Reading the interface of a minibinder for a UPF0102 protein

The starting design is a minibinder of 82 residues and three helices, set against UPF0102 protein DEP13_01820 from Gammaproteobacteria. All structures and binding effects here are inferred by computation, not observed.

Starting design: MSEEEIQNRLRIRLLRVARELIEEAKEEEKKGGKKSSSKPFSPKDLERLRRLFDELSSSTDSEKRRATARRFKDFIKKLVEQ

Target: MLKAQLGKLAEREATRYLESQGLRMFVSNFSCKFGEIDLIMTANAQTLVFVEVRSRCEQVYGSALDTVTAGKQAKLKRTAELFLLARPRYQHFNCRFDVVGIQTNSKHPERITWIRNAV

A model of the two together, with the target as the first chain:
Amino acid sequence: MLKAQLGKLAEREATRYLESQGLRMFVSNFSCKFGEIDLIMTANAQTLVFVEVRSRCEQVYGSALDTVTAGKQAKLKRTAELFLLARPRYQHFNCRFDVVGIQTNSKHPERITWIRNAV
Amino acid sequence: MSEEEIQNRLRIRLLRVARELIEEAKEEEKKGGKKSSSKPFSPKDLERLRRLFDELSSSTDSEKRRATARRFKDFIKKLVEQ
Repeated sequence: MLKAQLGKLAEREATRYLESQGLRMFVSNFSCKFGEIDLIMTANAQTLVFVEVRSRCEQVYGSALDTVTAGKQAKLKRTAELFLLARPRYQHFNCRFDVVGIQTNSKHPERITWIRNAV
Repeated sequence: MSEEEIQNRLRIRLLRVARELIEEAKEEEKKGGKKSSSKPFSPKDLERLRRLFDELSSSTDSEKRRATARRFKDFIKKLVEQ
């Protein structure tokens, strides 16, 4: 399976998982010329959750968080800030950044790792 | 939170974001990749960002700061939604 196809599969699976945990989809694949955010979800009436989805094969060392560099984290935060500045209706929402790791070749329950407030 | 505090927080957010975007544009120039289709800014938009940054940074009058911040936010919205 191509890496691009694995990434899209992981995003769909992360969405289903997070929805099963009570989050609601708000915007998928937000993109502007300054950056991208994989998923933007709501956790309750006044919380936005910006989600980075990472996929890997089961046999790759390291956690999903290890693959999100400091530079990537800074760019994610800036892109979220631009999203919020463009949408004043949501400027008073609580915001957090989560990372979801998907082990695409695994059937184990632990193949999904959800790290809240990771960034 | 007072209206003054809200406006000051907005000003700080706008200045921070603008500084980061301007610095990124400078780094892109140093790398020599200057195709217009690969850059986040046209030269015109970058110049306007620099002018809005300077105006908001130097303004001492609260009404001028609010007016500049509104124009700045509208400009950001336009850039994000293009």

The binder's first and third helices meet a target helix carrying Leu82, Leu85 and Ala86. Binder Pro40, Phe41 and Leu79 gather around the target's Phe34 loop. Salt bridges join binder Arg13, Glu24 and Asp45 to target Glu81, Arg78 and Lys33, respectively.

1. What does changing binder arginine 13 to lysine do? Result: the mutant comes out far behind in the prediction. Lysine touches target Glu81 and Leu85, but the Glu81 salt bridge passes to binder Arg16, and binder Pro40 leaves target Phe34. Arginine's longer reach and broad charged tip may matter here.

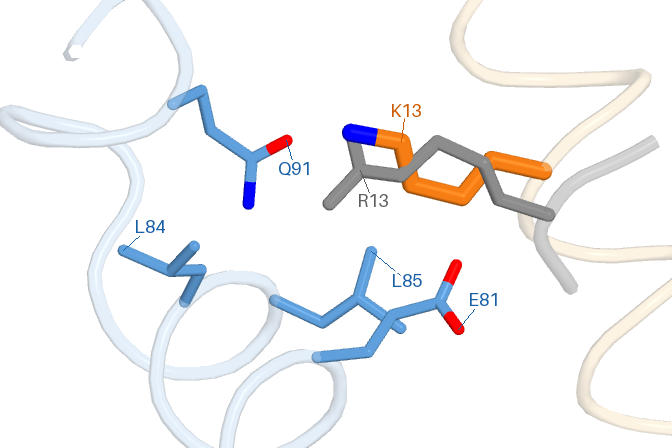
Arginine 13 to lysine near target Glu81 and Leu85, with the old side chain gray, the new one orange and target residues blue. Only one of the repeated predictions is pictured each time, with dashes for its possible hydrogen bonds; the description keeps to bonds found in a majority of the models.

2. What about lysine 73 to leucine, in the third helix? Result: it outperforms the start in silico and becomes the parent sequence. Lysine only grazed target Leu85 and Pro88, whereas leucine rests against Leu85, probably a better match for that nonpolar surface.

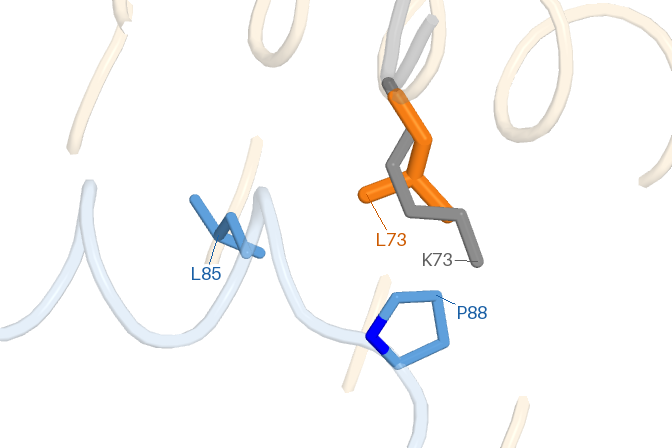
Lysine 73 to leucine, with target Leu85 and Pro88.

3. How do phenylalanine 41 to isoleucine and leucine 73 to alanine fare together? Result: a predicted loss. Isoleucine still meets target Phe34, but alanine falls short of target Leu85. That vacancy may contribute, though the edits cannot be separated.

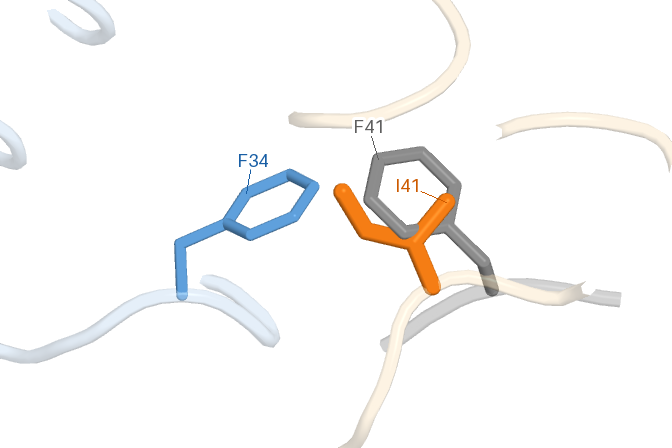
Phenylalanine 41 to isoleucine, with target Phe34.

4. What if arginine 13 to lysine comes with leucine 14 to isoleucine? Result: the mutant scores below the parent sequence. Lysine keeps arginine's hydrogen bond to target Gln91 but not the Glu81 salt bridge. Isoleucine merely brushes target Leu85, and binder Val17 loses target Leu82, so both charge pairing and packing are reduced.

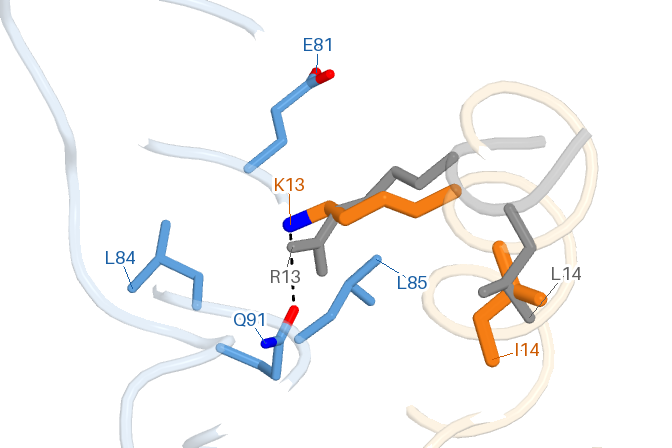
Arginine 13 to lysine and leucine 14 to isoleucine, with target Glu81, Leu85 and Gln91.

5. What follows from arginine 13 to glutamate with glutamate 24 to leucine? Result: a large predicted loss. The binder cannot be placed reliably, so its new contacts are unknown. The old residues paired with target Glu81 and Arg78; removing both pairings and putting an acid near Glu81 is a plausible cause.

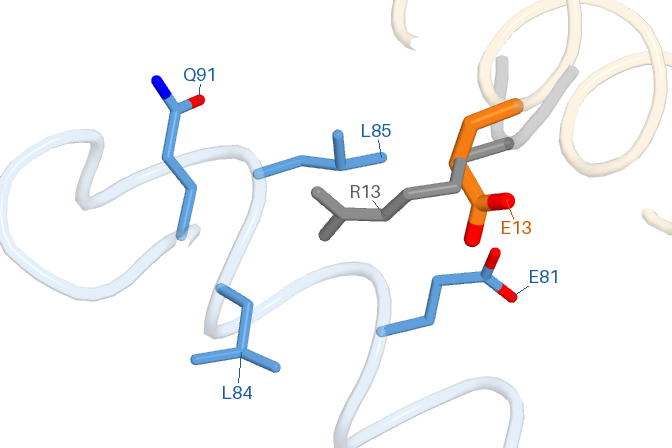
Arginine 13 to glutamate, with target Glu81 and Gln91.

6. How does leucine 73 to phenylalanine do? Result: it underperforms badly in silico. Leucine sat against target Leu85, while this mutant has no dependable docking arrangement. A rigid ring may be too bulky there.

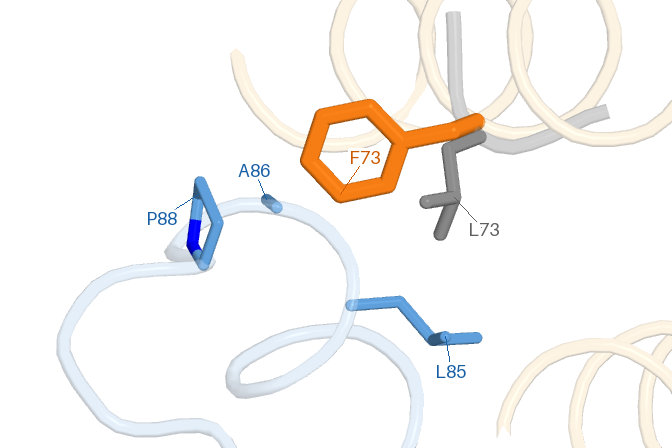
Leucine 73 to phenylalanine, with target Leu85, Ala86 and Pro88.

7. And isoleucine 76 to tryptophan, one turn along? Result: the mutant scores far below the parent sequence. Isoleucine lay against target Leu85; with tryptophan, the modelled complex is too uncertain to read. Crowding between the helices is a reasonable guess.

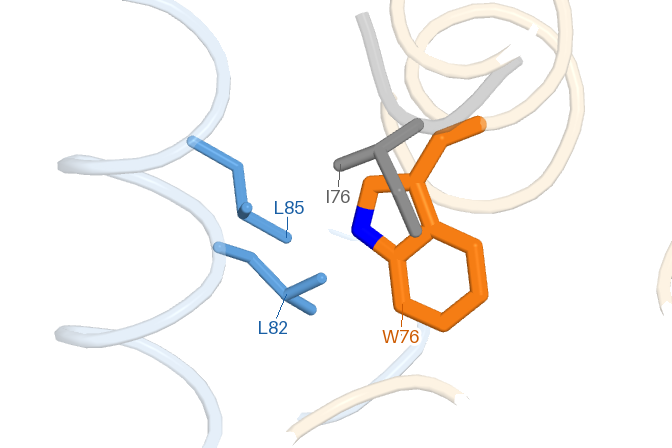
Isoleucine 76 to tryptophan, with target Leu82 and Leu85.

8. What does valine 80 to isoleucine do, near the binder's end? Result: the prediction is about level, and the parent sequence stays. Isoleucine keeps target Phe30 and Leu82 and trades Ala86 for Cys32. The site seems to tolerate a slightly larger branched side chain.

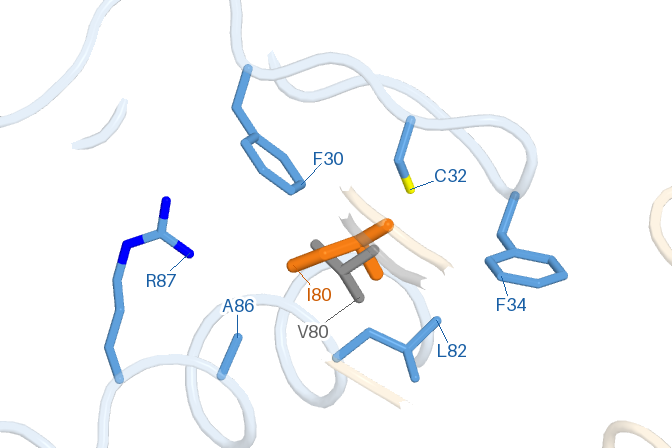
Valine 80 to isoleucine, with target Phe30, Cys32, Leu82 and Ala86.

9. What about valine 80 to alanine? Result: this mutant comes out far behind in the prediction. Alanine leaves target Phe30, Leu82 and Ala86 for Cys32, Phe34 and a backbone hydrogen bond with Lys33, while binder Gln82 loses its own bond to Lys33. A methyl group is apparently too small to fill valine's place.

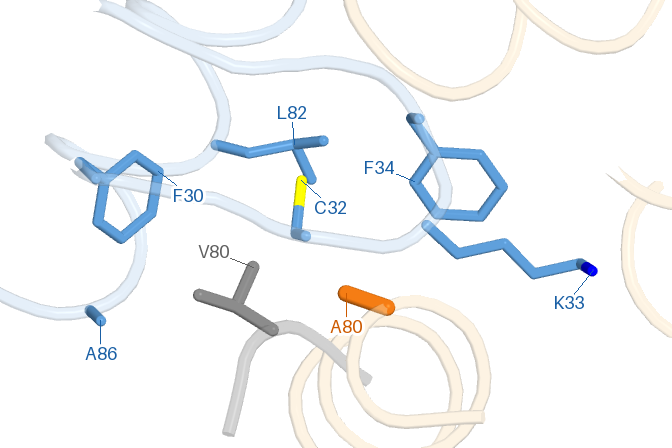
Valine 80 to alanine, with target Phe30, Cys32, Lys33, Phe34 and Leu82.

10. And valine 80 to aspartate? Result: a large predicted loss. Aspartate abandons the same nonpolar patch, touching target Cys32 and hydrogen bonding to the Lys33 backbone, and binder Gln82 again releases Lys33. The patch probably disfavors a charge that would have to shed its water.

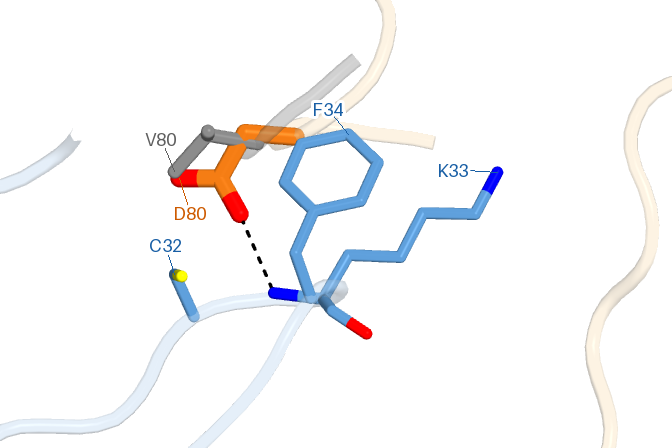
Valine 80 to aspartate, with target Cys32, Lys33 and Phe34 and the old binder overlaid on the new pose.

11. Does leucine 79 to isoleucine make a difference? Result: it roughly ties in silico and is not kept. Both isomers lean on target Phe34, suggesting that the branch point matters little here.

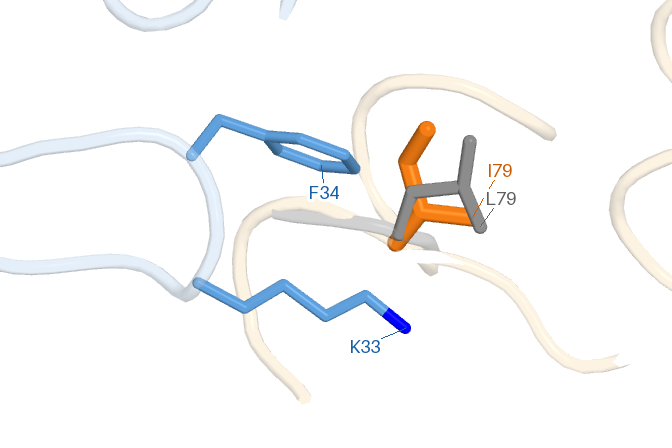
Leucine 79 to isoleucine, with target Lys33 and Phe34.

12. Where does leucine 73 to tryptophan land? Result: far below the parent sequence in the prediction. Tryptophan keeps target Leu85, hydrogen bonds to its backbone and adds Ala86 and Pro88, while binder Leu21 loses target Arg78. The added contacts do not explain the outcome; as with phenylalanine, bulk may disturb the wider fit.

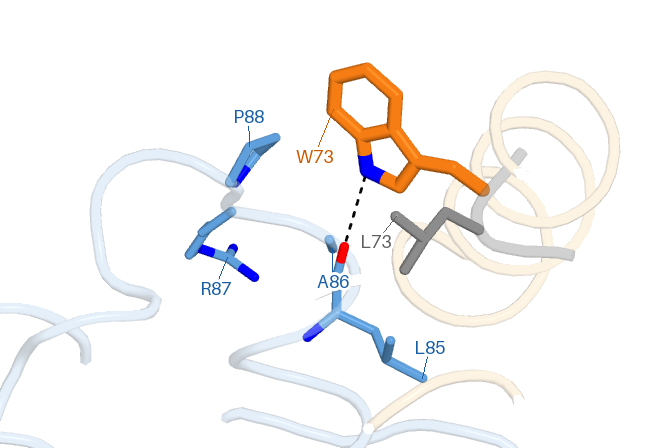
Leucine 73 to tryptophan, with target Leu85, Ala86 and Pro88.

13. What happens with alanine 25 to glycine plus isoleucine 76 to methionine? Result: the pair underperforms heavily in silico. Methionine only skims target Leu82 and Leu85, and binder Val80 loses target Ala86. Position 25 makes no lasting target contact either way, but glycine could loosen the first helix, so either edit may be responsible.

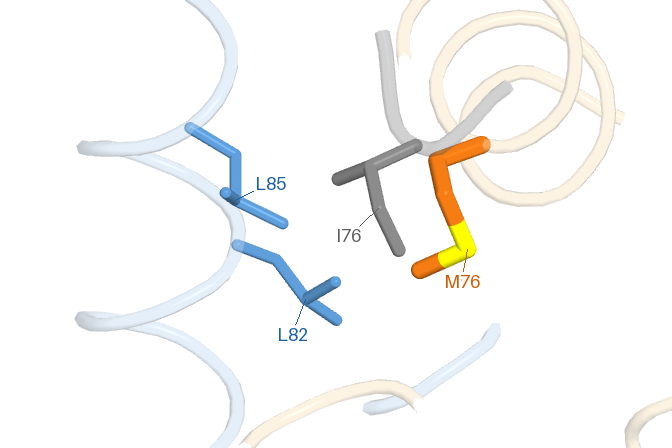
Isoleucine 76 to methionine, with target Leu82 and Leu85.

14. What of arginine 13 to tyrosine with phenylalanine 41 to tyrosine? Result: a large predicted loss. No trustworthy placement emerges. Tyrosine cannot supply arginine's salt bridge to target Glu81, though the added hydroxyl at position 41, which faced target Phe34, might also contribute.

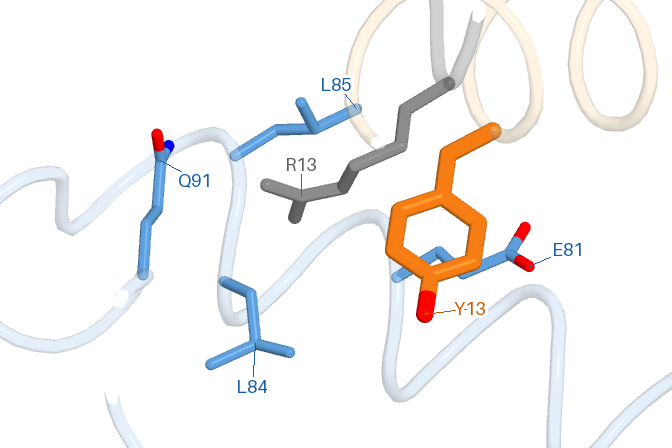
Arginine 13 to tyrosine, with target Glu81 and Gln91.

15. How do leucine 10 to isoleucine and proline 40 to leucine fare? Result: the mutant comes out ahead in the prediction and becomes the parent sequence. Position 10 trades a glancing contact with target Leu85 for a firmer one with Gln91. Leu40 keeps proline's backbone hydrogen bond to target Lys33 and its contact with Phe34. Binder Met1, Arg9 and Arg13 newly engage target His92, the Gln91 backbone and Leu84, respectively. A better-seated first helix may explain the gain, but neither edit can be credited alone.

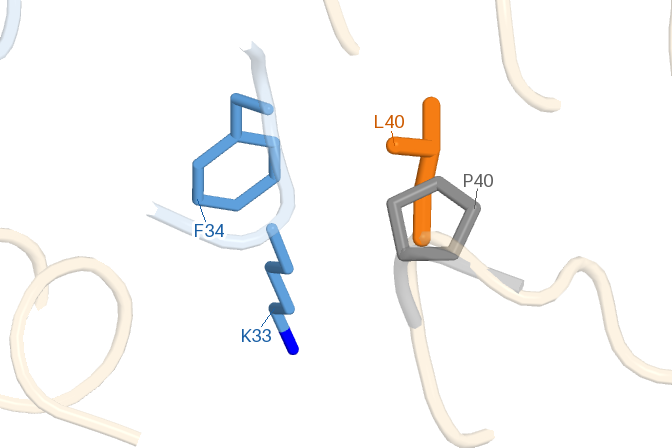
Proline 40 to leucine, with target Lys33 and Phe34.

16. What does arginine 9 to tyrosine do? Result: it scores below the new parent sequence. The hydrogen bond to the target's Gln91 backbone gives way to a faint touch, and binder Met1, Ile10 and Arg13 lose their newly gained contacts. Arginine may help hold this end of the helix down.

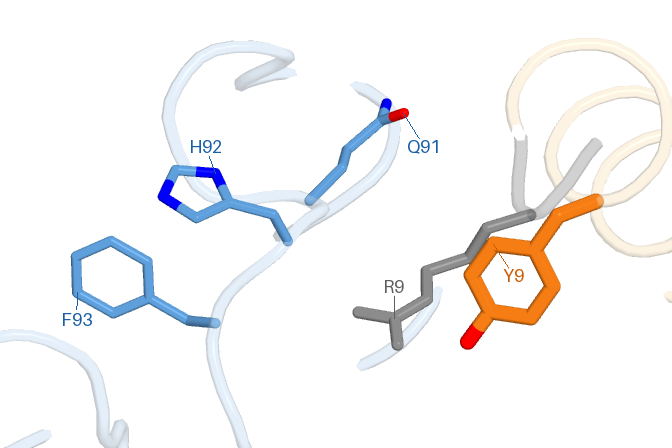
Arginine 9 to tyrosine, with target Gln91, His92 and Phe93.

17. And glutamate 20 to serine, in the first helix? Result: the mutant underperforms in silico. Glutamate hardly reached target Arg78, whereas serine touches it and forms a hydrogen bond, so the local contacts do not explain the loss. Binder Gln82 releases target Lys33, and giving up a negative charge near Arg78 may also count.

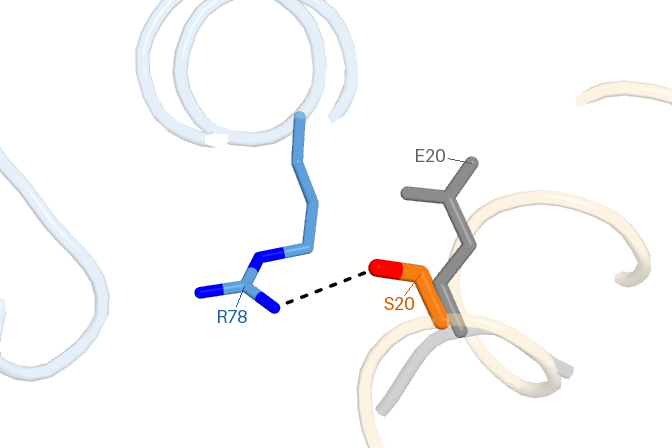
Glutamate 20 to serine, with target Arg78.

18. What about arginine 16 to glutamate with valine 17 to phenylalanine? Result: the pair comes out far behind in the prediction. Position 16 loses its salt bridge to target Glu81. Phenylalanine keeps valine's contacts with target Glu81, Leu82 and Leu85 and adds Phe34 and Arg78, but binder Leu40 loses its bond to target Lys33 and Phe41 leaves Phe34. Charge reversal, crowding or both could be at work.

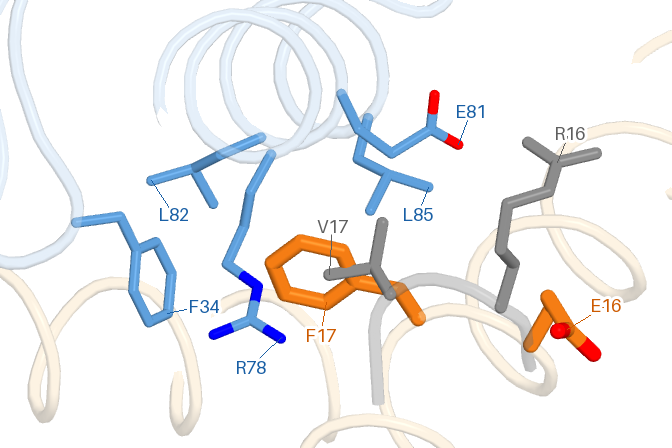
Valine 17 to phenylalanine and arginine 16 to glutamate, with target Phe34, Arg78, Glu81 and Leu85.

The best design carries lysine 73 to leucine, leucine 10 to isoleucine and proline 40 to leucine. It far outperforms the start in silico, with a confidently predicted interface.

Final design: MSEEEIQNRIRIRLLRVARELIEEAKEEEKKGGKKSSSKLFSPKDLERLRRLFDELSSSTDSEKRRATARRFLDFIKKLVEQ

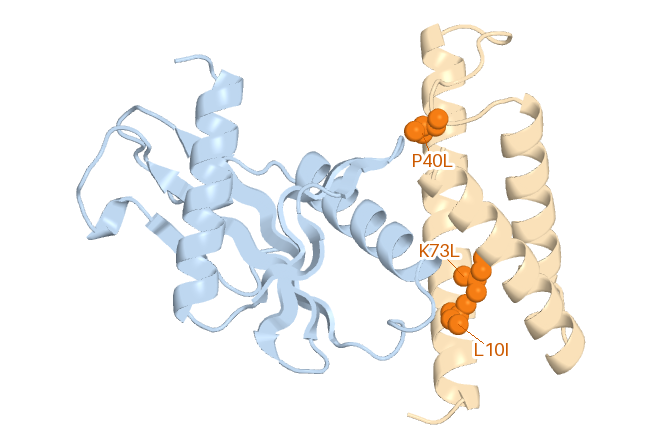
The whole final complex, with the target pale blue, the binder pale orange and side chains that differ from the start as orange spheres.

What does this target want? The predictions favor medium-sized aliphatic side chains against target Leu82 and Leu85, supplied by binder Leu14, Val17, Leu73 and Ile76, with valine or isoleucine at 80 reaching target Phe30. Target Phe34 is covered by binder Leu21, Leu40, Phe41 and either leucine or isoleucine at 79.

Around that core, the predictions favor binder Arg13 and Arg16 facing target Glu81, Glu20 and Glu24 near target Arg78, and Arg9 and Ile10 at target Gln91, although several of these were changed only in pairs. They disfavor aromatic bulk at 73 and 76, alanine or aspartate at 80, and replacing Arg13, even with lysine.